Target, a carrier domain-containing protein from Nocardia: MNRAEVVAEIFALIKRFLPEYEGGNDESISFTAAGVDSLTTVDLIVASESKFGVEIPDTELPKLTTVSDLADYVMQHESDESGAA

Starting minibinder, 74 residues: MRREVRERVYRILLLIVRNNPEFKDIDEEDIEKVADLILDEIKDEEDDREGRRAGRKITDETAFEALIEVAKKK

Here is the predicted structure of the unmutated complex.
Amino acid sequence: MNRAEVVAEIFALIKRFLPEYEGGNDESISFTAAGVDSLTTVDLIVASESKFGVEIPDTELPKLTTVSDLADYVMQHESDESGAA
Amino acid sequence: MRREVRERVYRILLLIVRNNPEFKDIDEEDIEKVADLILDEIKDEEDDREGRRAGRKITDETAFEALIEVAKKK
Repeated sequence: MNRAEVVAEIFALIKRFLPEYEGGNDESISFTAAGVDSLTTVDLIVASESKFGVEIPDTELPKLTTVSDLADYVMQHESDESGAA
Repeated sequence: MRREVRERVYRILLLIVRNNPEFKDIDEEDIEKVADLILDEIKDEEDDREGRRAGRKITDETAFEALIEVAKKK
């Protein structure tokens, strides 16, 4: 799975949790600036852990402020799951 | 199950603290204490259900109020 596909999946999750989401596909906007509150952000991250088969530790979670940050984290850890690197 | 709810509460608190400068003196130990307080309140209301469904009652307002109480001690 490439980075562009991961980004697209994350936006799909956002739109599932926030059907009124109108921020488009700007991966660099912060979750809070995009109107994603703390509760929804946690739900998004938990769903991403399950979807991509990664674990996001509590020390990393506050650093993941944008879709870009989350996608980078997923790319770094998903290759371990498949054994393809 | 209770682990899932506790992790969710903890993660919500982490984001609230990082997004609100008035809580910058709140550290990870304080966040854990706040998470425990919130879970104890939920457990008292739904004693037989563990807390799986109670996790759906967690809101930014509930977490924010608990953080304010801990911040008052500082």

The target site was largely helical, with hydrophobic Leu39, Val42, Leu61 and Pro62 lying among the acidic Asp37, Asp43, Glu49, Glu55 and Asp58. The binder approached it mainly through helix 1. All structures and effects on binding were computed predictions, not measurements. Each mutant was built on, and compared with, the baseline, the best design up to that point.

The first mutant combined Arg11Phe and Leu14Met in binder helix 1. Arg11 had lain against target Val42 and Leu61, formed salt bridges with Glu49 and Asp58, and hydrogen-bonded to the Ile56 backbone; Leu14 had touched target Asp58. The predicted effect on affinity was detrimental. The mutant could not be placed reliably on the target, plausibly because phenylalanine cannot supply arginine's polar bonds, although Leu14Met may have contributed.

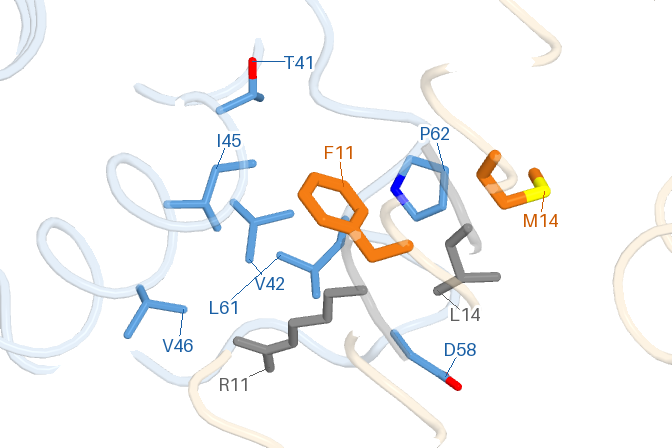
Arg11Phe and Leu14Met near target Val42, Asp58 and Leu61, with old side chains gray, new ones orange and target residues blue. Dashes in these pictures mark polar contacts in a single prediction; the discussion ignores those that don't recur across predictions.

Tyr10Phe altered a helix 1 residue resting on target Asp58, while Gly51Ser and Gly55Leu altered helix 3 positions with no lasting target contact. When these were modeled together, the complex was destabilized. No dependable binding mode emerged, leaving the cause unclear.

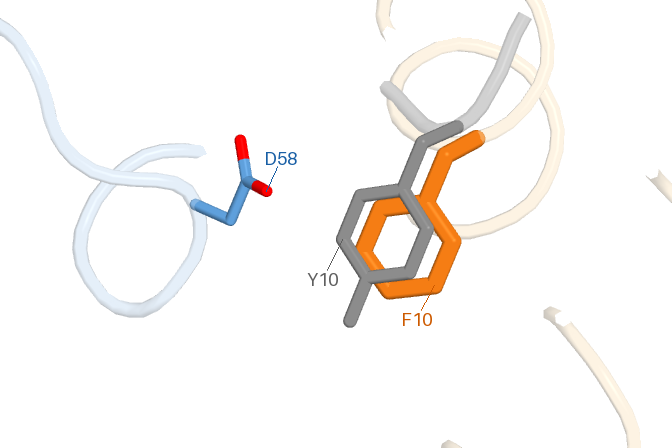
Tyr10Phe beside target Asp58.

The next mutant carried Glu7Arg, Arg8Tyr, Asp25Ser and Gly55Leu. Of the original residues, only Arg8 had engaged the target, through a salt bridge to Asp43. Calculations indicated that the set favored complex formation, and it became the baseline. Arg7 paired with target Glu55 and Asp58 and bonded to the Ile56 backbone, while Tyr8 met target Val42 and hydrogen-bonded to Asp43. Binder Asn19 also reached target Ser38, and binder Arg56 reached target Leu39 and Asp43. Reversing a negative charge beside an acidic patch seemed a likely benefit, though it was not tested alone.

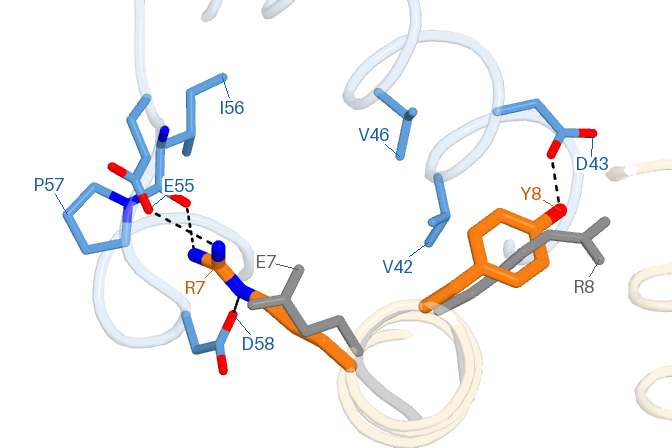
Arg8Tyr and Glu7Arg facing target Val42, Asp43, Glu55, Ile56 and Asp58.

Phe23Leu, in a loop, was combined with Asp60Glu and Ala63Leu in helix 4. Only Asp60 had touched the target, at Leu39. The combination was a predicted upgrade to binding and was carried forward. Glu60 hydrogen-bonded to the target's Ser38 side chain and the Ser38 and Leu39 backbone, while binder Arg56 lost its contacts. The longer side chain probably reached these donors more easily, despite the like charge of nearby target Asp37.

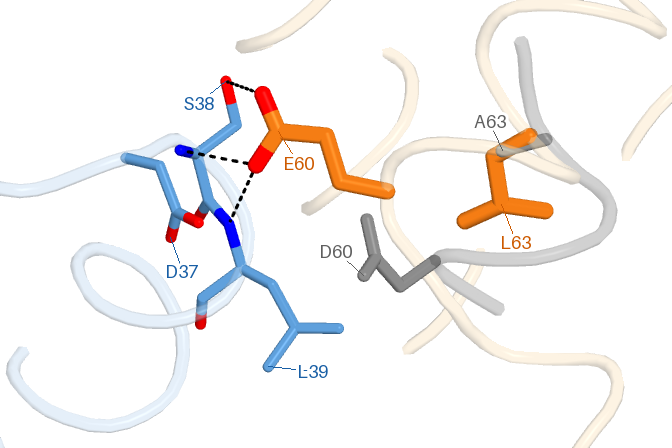
Asp60Glu and Ala63Leu with target Asp37, Ser38 and Leu39.

Ile12Val and Arg18Glu both lay in helix 1. Ile12 had contacted target Ser38, Leu39 and Val42; Arg18 had touched target Pro62 and Thr65 and bonded to the Pro62 and Leu64 backbone. The modeling suggested no real difference in affinity, so the baseline stood. Val12 kept the same partners, whereas Glu18 retained only Pro62, and binder Asn19 and Glu60 each gave up hydrogen bonding. The Arg18 backbone bonds appeared dispensable.

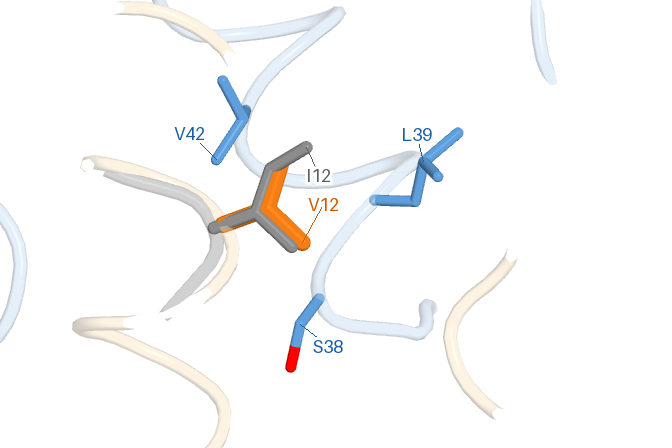
Ile12Val against target Ser38, Leu39 and Val42.

Met1Ser, at the N-terminus, and Arg52Lys, in helix 3, replaced residues with no consistent target contact. The computed effect on affinity was beneficial, and both were retained. Neither new residue engaged the target, so the contacts did not explain the gain.

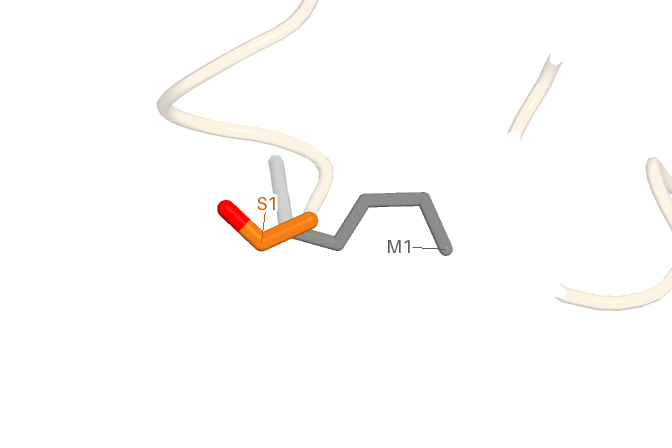
Met1Ser, with no target residue close enough to draw.

Leu37Glu in helix 2, Glu46Lys in a loop and Arg49Glu in helix 3 changed the charge at binder positions outside the interface. The modeled complex was essentially unaffected, and the mutations were dropped. The new side chains also stayed clear of the target, probably explaining the tolerance.

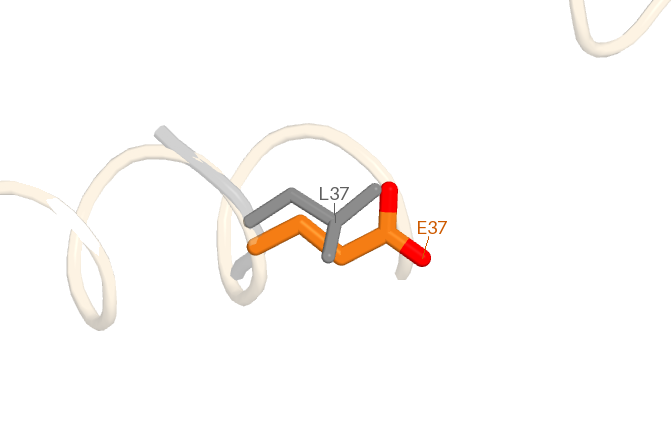
Leu37Glu, with no target residue within drawing range.

Arg7Lys, Leu14Tyr, Leu15Met and Glu60Gln were introduced together. Arg7 had bound target Ile56 and Asp58, Leu14 had touched Asp58, Leu15 had nestled among target Ser38, Thr41, Val42 and Leu61, and Glu60 had bonded to Ser38 and Leu39. Calculations indicated that this set strongly disfavored complex formation, and it was discarded. No credible docked arrangement remained. Altered packing in helix 1 and weaker polar bonds at positions 7 and 60 were both possible causes.

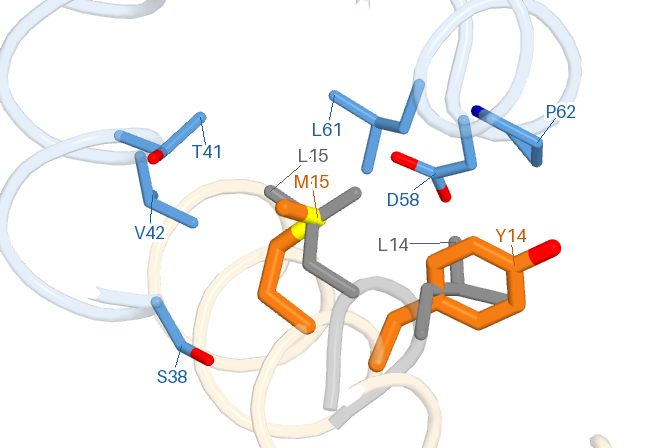
Leu15Met and Leu14Tyr near target Thr41, Val42, Asp58 and Leu61.

Another mutant comprised Arg7Phe, Tyr10Gln, Ile16Leu and Glu60Arg. Arg7 and Glu60 had made the bonds just described, Tyr10 had rested on target Asp58, and Ile16 had grazed target Ser38. This was a large predicted downgrade to binding and was not kept. The binder's position became uncertain. Phenylalanine cannot form a salt bridge, and arginine is ill-suited to accepting backbone hydrogen bonds, so either change could have mattered.

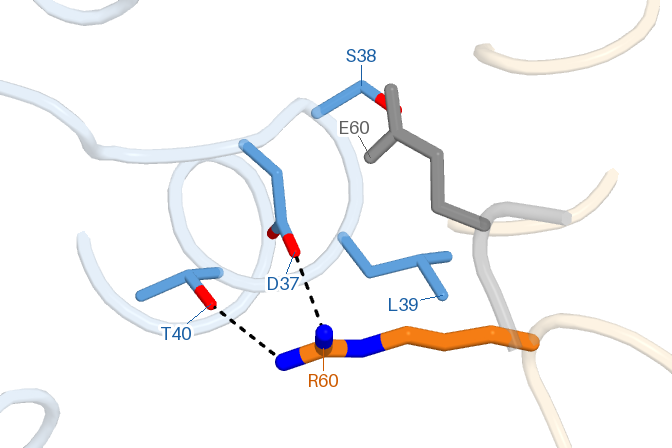
Glu60Arg near target Asp37, Ser38, Leu39 and Thr40.

Asn19Arg, Ile58Ser and Glu60Lys followed. Binder Asn19 and Glu60 had both hydrogen-bonded to target Ser38, and binder Ile58 had brushed target Leu39. The model pointed to a loss in affinity, leaving the baseline in place. Arg19 reached target Thr32, Val36 and Thr41, and Ser58 sat clear of the target. Lys60 formed a salt bridge with target Asp37 but lacked the glutamate's bonds to Ser38 and Leu39, and binder Arg18 lost its backbone bonds. Matching the charge of Asp37 apparently did not compensate for the combined losses.

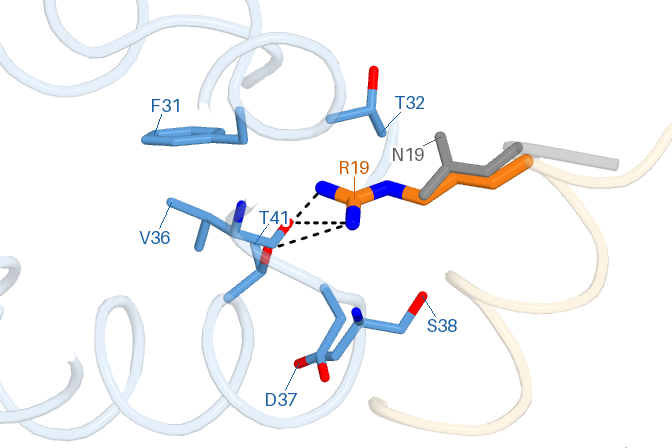
Asn19Arg among target Thr32, Val36, Ser38 and Thr41.

Arg7Ile, Arg11Phe, Leu14Val and Ile58Thr replaced both arginines bound to target Ile56 and Asp58, the leucine touching Asp58, and the isoleucine skimming target Leu39. The predicted effect on affinity was severely detrimental, and the mutant was set aside. It had no well-defined placement, plausibly because hydrophobic side chains left the target's acidic patch without partners.

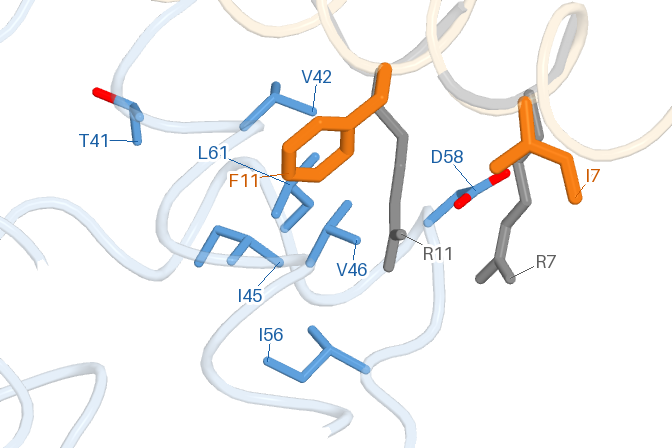
Arg11Phe and Arg7Ile, overlaid on the earlier design's pose, near target Val42, Ile56, Asp58 and Leu61.

Tyr8Arg was paired with Tyr10Trp. Tyr8 had contacted target Val42 and Asp43, and Tyr10 had lain on target Asp58. When the pair was modeled, the complex was destabilized, so neither was adopted. Arg8 formed a salt bridge with Asp43 and Trp10 stayed on Asp58, but binder Arg7 lost its bond to target Ile56, and binder Leu15 left target Ser38. The bulkier indole may have disturbed the seating of helix 1.

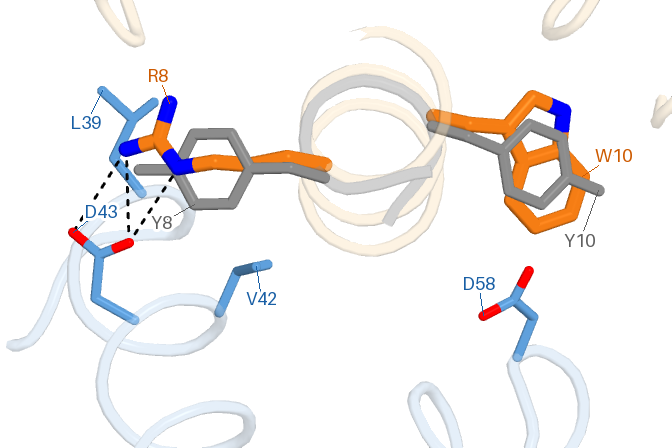
Tyr8Arg and Tyr10Trp with target Val42, Asp43 and Asp58.

Thr59Gly removed a side chain that had only marginally touched target Leu39, in the loop before helix 4. Calculations indicated that it favored complex formation, and it joined the baseline. Gly59 made no lasting contact, but binder Arg56 regained its salt bridge with target Asp43 and binder Leu14 reached target Pro62. Binder Leu15 and Asn19 left target Ser38, and Glu60 no longer pressed on target Asp37. Glycine's backbone freedom may have let the neighboring helices settle more favorably.

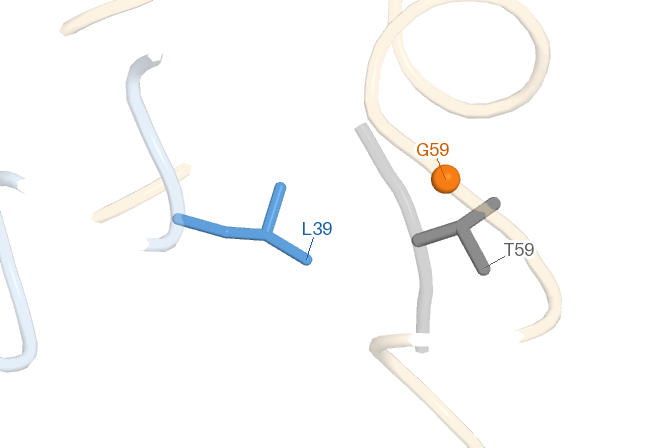
Thr59Gly near target Leu39.

Tyr8Arg was then combined with Arg18Ala. Tyr8 had engaged target Val42 and Asp43, and Arg18 had contacted target Pro62, Leu64 and Thr65. The pair was a predicted upgrade to binding and formed the new baseline. Arg8 bridged to Asp43, which binder Lys52 now also touched, and Ala18 kept only the Pro62 contact. Charge pairing at Asp43 may have helped, and the result cast suspicion on Tyr10Trp for the earlier loss, although the backgrounds differed.

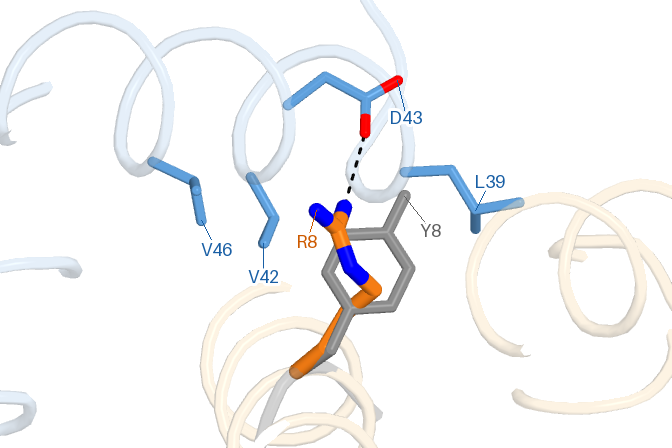
Tyr8Arg facing target Leu39, Val42, Asp43 and Val46.

Arg7Asn, Leu14Val, Leu15Ile and Leu55Phe made up the next mutant. Arg7 had bound target Glu55, Ile56 and Asp58; Leu14 had touched target Asp58 and Pro62; Leu15 had touched target Thr41 and Leu61; and binder Leu55 had grazed target Leu39. The model suggested a large loss in affinity, and the baseline was kept. Asn7 and Phe55 did not engage the target, Val14 traded Asp58 for Leu61, and Ile15 added Ser38. Binder Lys52 and Arg56 lost their contacts. The missing salt bridges probably mattered, and β-branched residues may also have suited helix 1 less well.

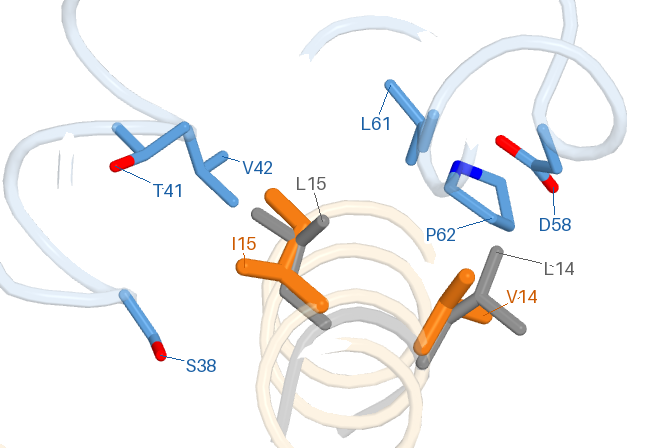
Leu15Ile and Leu14Val against target Ser38, Thr41, Asp58, Leu61 and Pro62.

Tyr10Phe alone removed the hydroxyl from the ring resting on target Asp58. No effect on affinity was expected from the calculation, and tyrosine was retained. Phe10 made the same contact, suggesting that the hydroxyl was unnecessary and that the earlier loss involving Tyr10Phe arose from its companion mutations or its background.

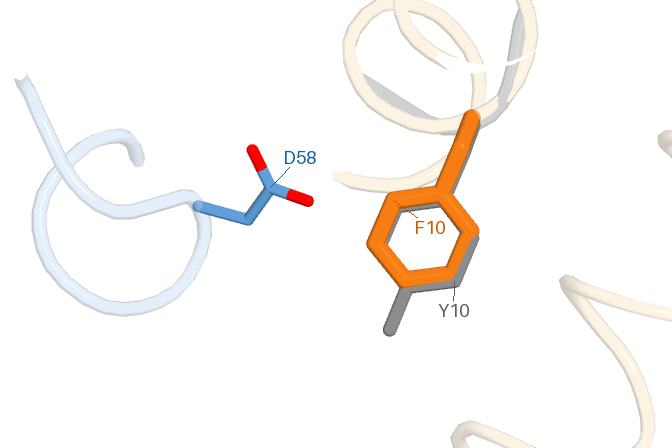
Tyr10Phe next to target Asp58.

Arg8Tyr replaced the arginine paired with target Asp43, while Asp27Thr changed a loop residue away from the interface. The modeled complex was destabilized, and the baseline stood. Tyr8 again touched target Val42 and hydrogen-bonded to Asp43, but binder Lys52 left Asp43. In this background a salt bridge seemed preferable to a neutral hydrogen bond, though Asp27Thr could not be excluded as the cause.

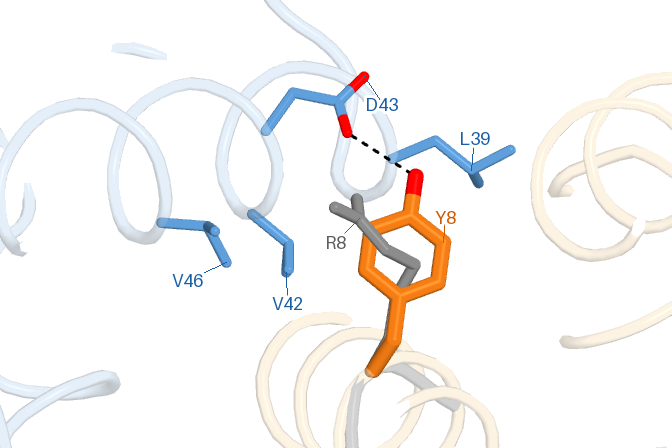
Arg8Tyr beside target Val42, Asp43 and Val46.

The best design overall carried Met1Ser, Glu7Arg, Arg18Ala, Phe23Leu, Asp25Ser, Arg52Lys, Gly55Leu, Thr59Gly, Asp60Glu and Ala63Leu, with position 8 restored to arginine. It was predicted to bind far better than the starting design, through a confidently modeled interface.

Final sequence: SRREVRRRVYRILLLIVANNPELKSIDEEDIEKVADLILDEIKDEEDDREGKRALRKIGEETLFEALIEVAKKK

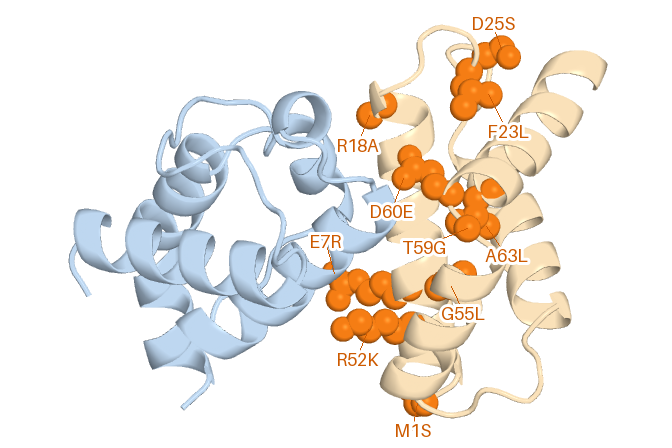
The whole final complex, with the target pale blue, the binder pale orange and side chains differing from the start as orange spheres.

For this target, the predictions favored a binder helix with aliphatic packing flanked by long basic side chains. Binder Arg7 and Arg11 served target Glu49, Glu55, Asp58 and the Ile56 backbone, while binder Arg8 and Arg56 served target Asp43. Binder Ile12, Leu14 and Leu15 covered target Leu39, Thr41, Val42, Leu61 and Pro62, with valine tolerated at position 12. Position 10 accepted tyrosine or phenylalanine, and position 18 needed no more than alanine. Near target Ser38 and Leu39, the models favored a flexible Gly59 followed by a hydrogen-bond-accepting Glu60.

The predictions argued against replacing Arg7 or Arg11, reshaping Leu14 or Leu15, putting tryptophan at position 10, or making position 60 basic simply to match target Asp37. Each of these changes was tested only alongside others, so the individual penalties remained inferences.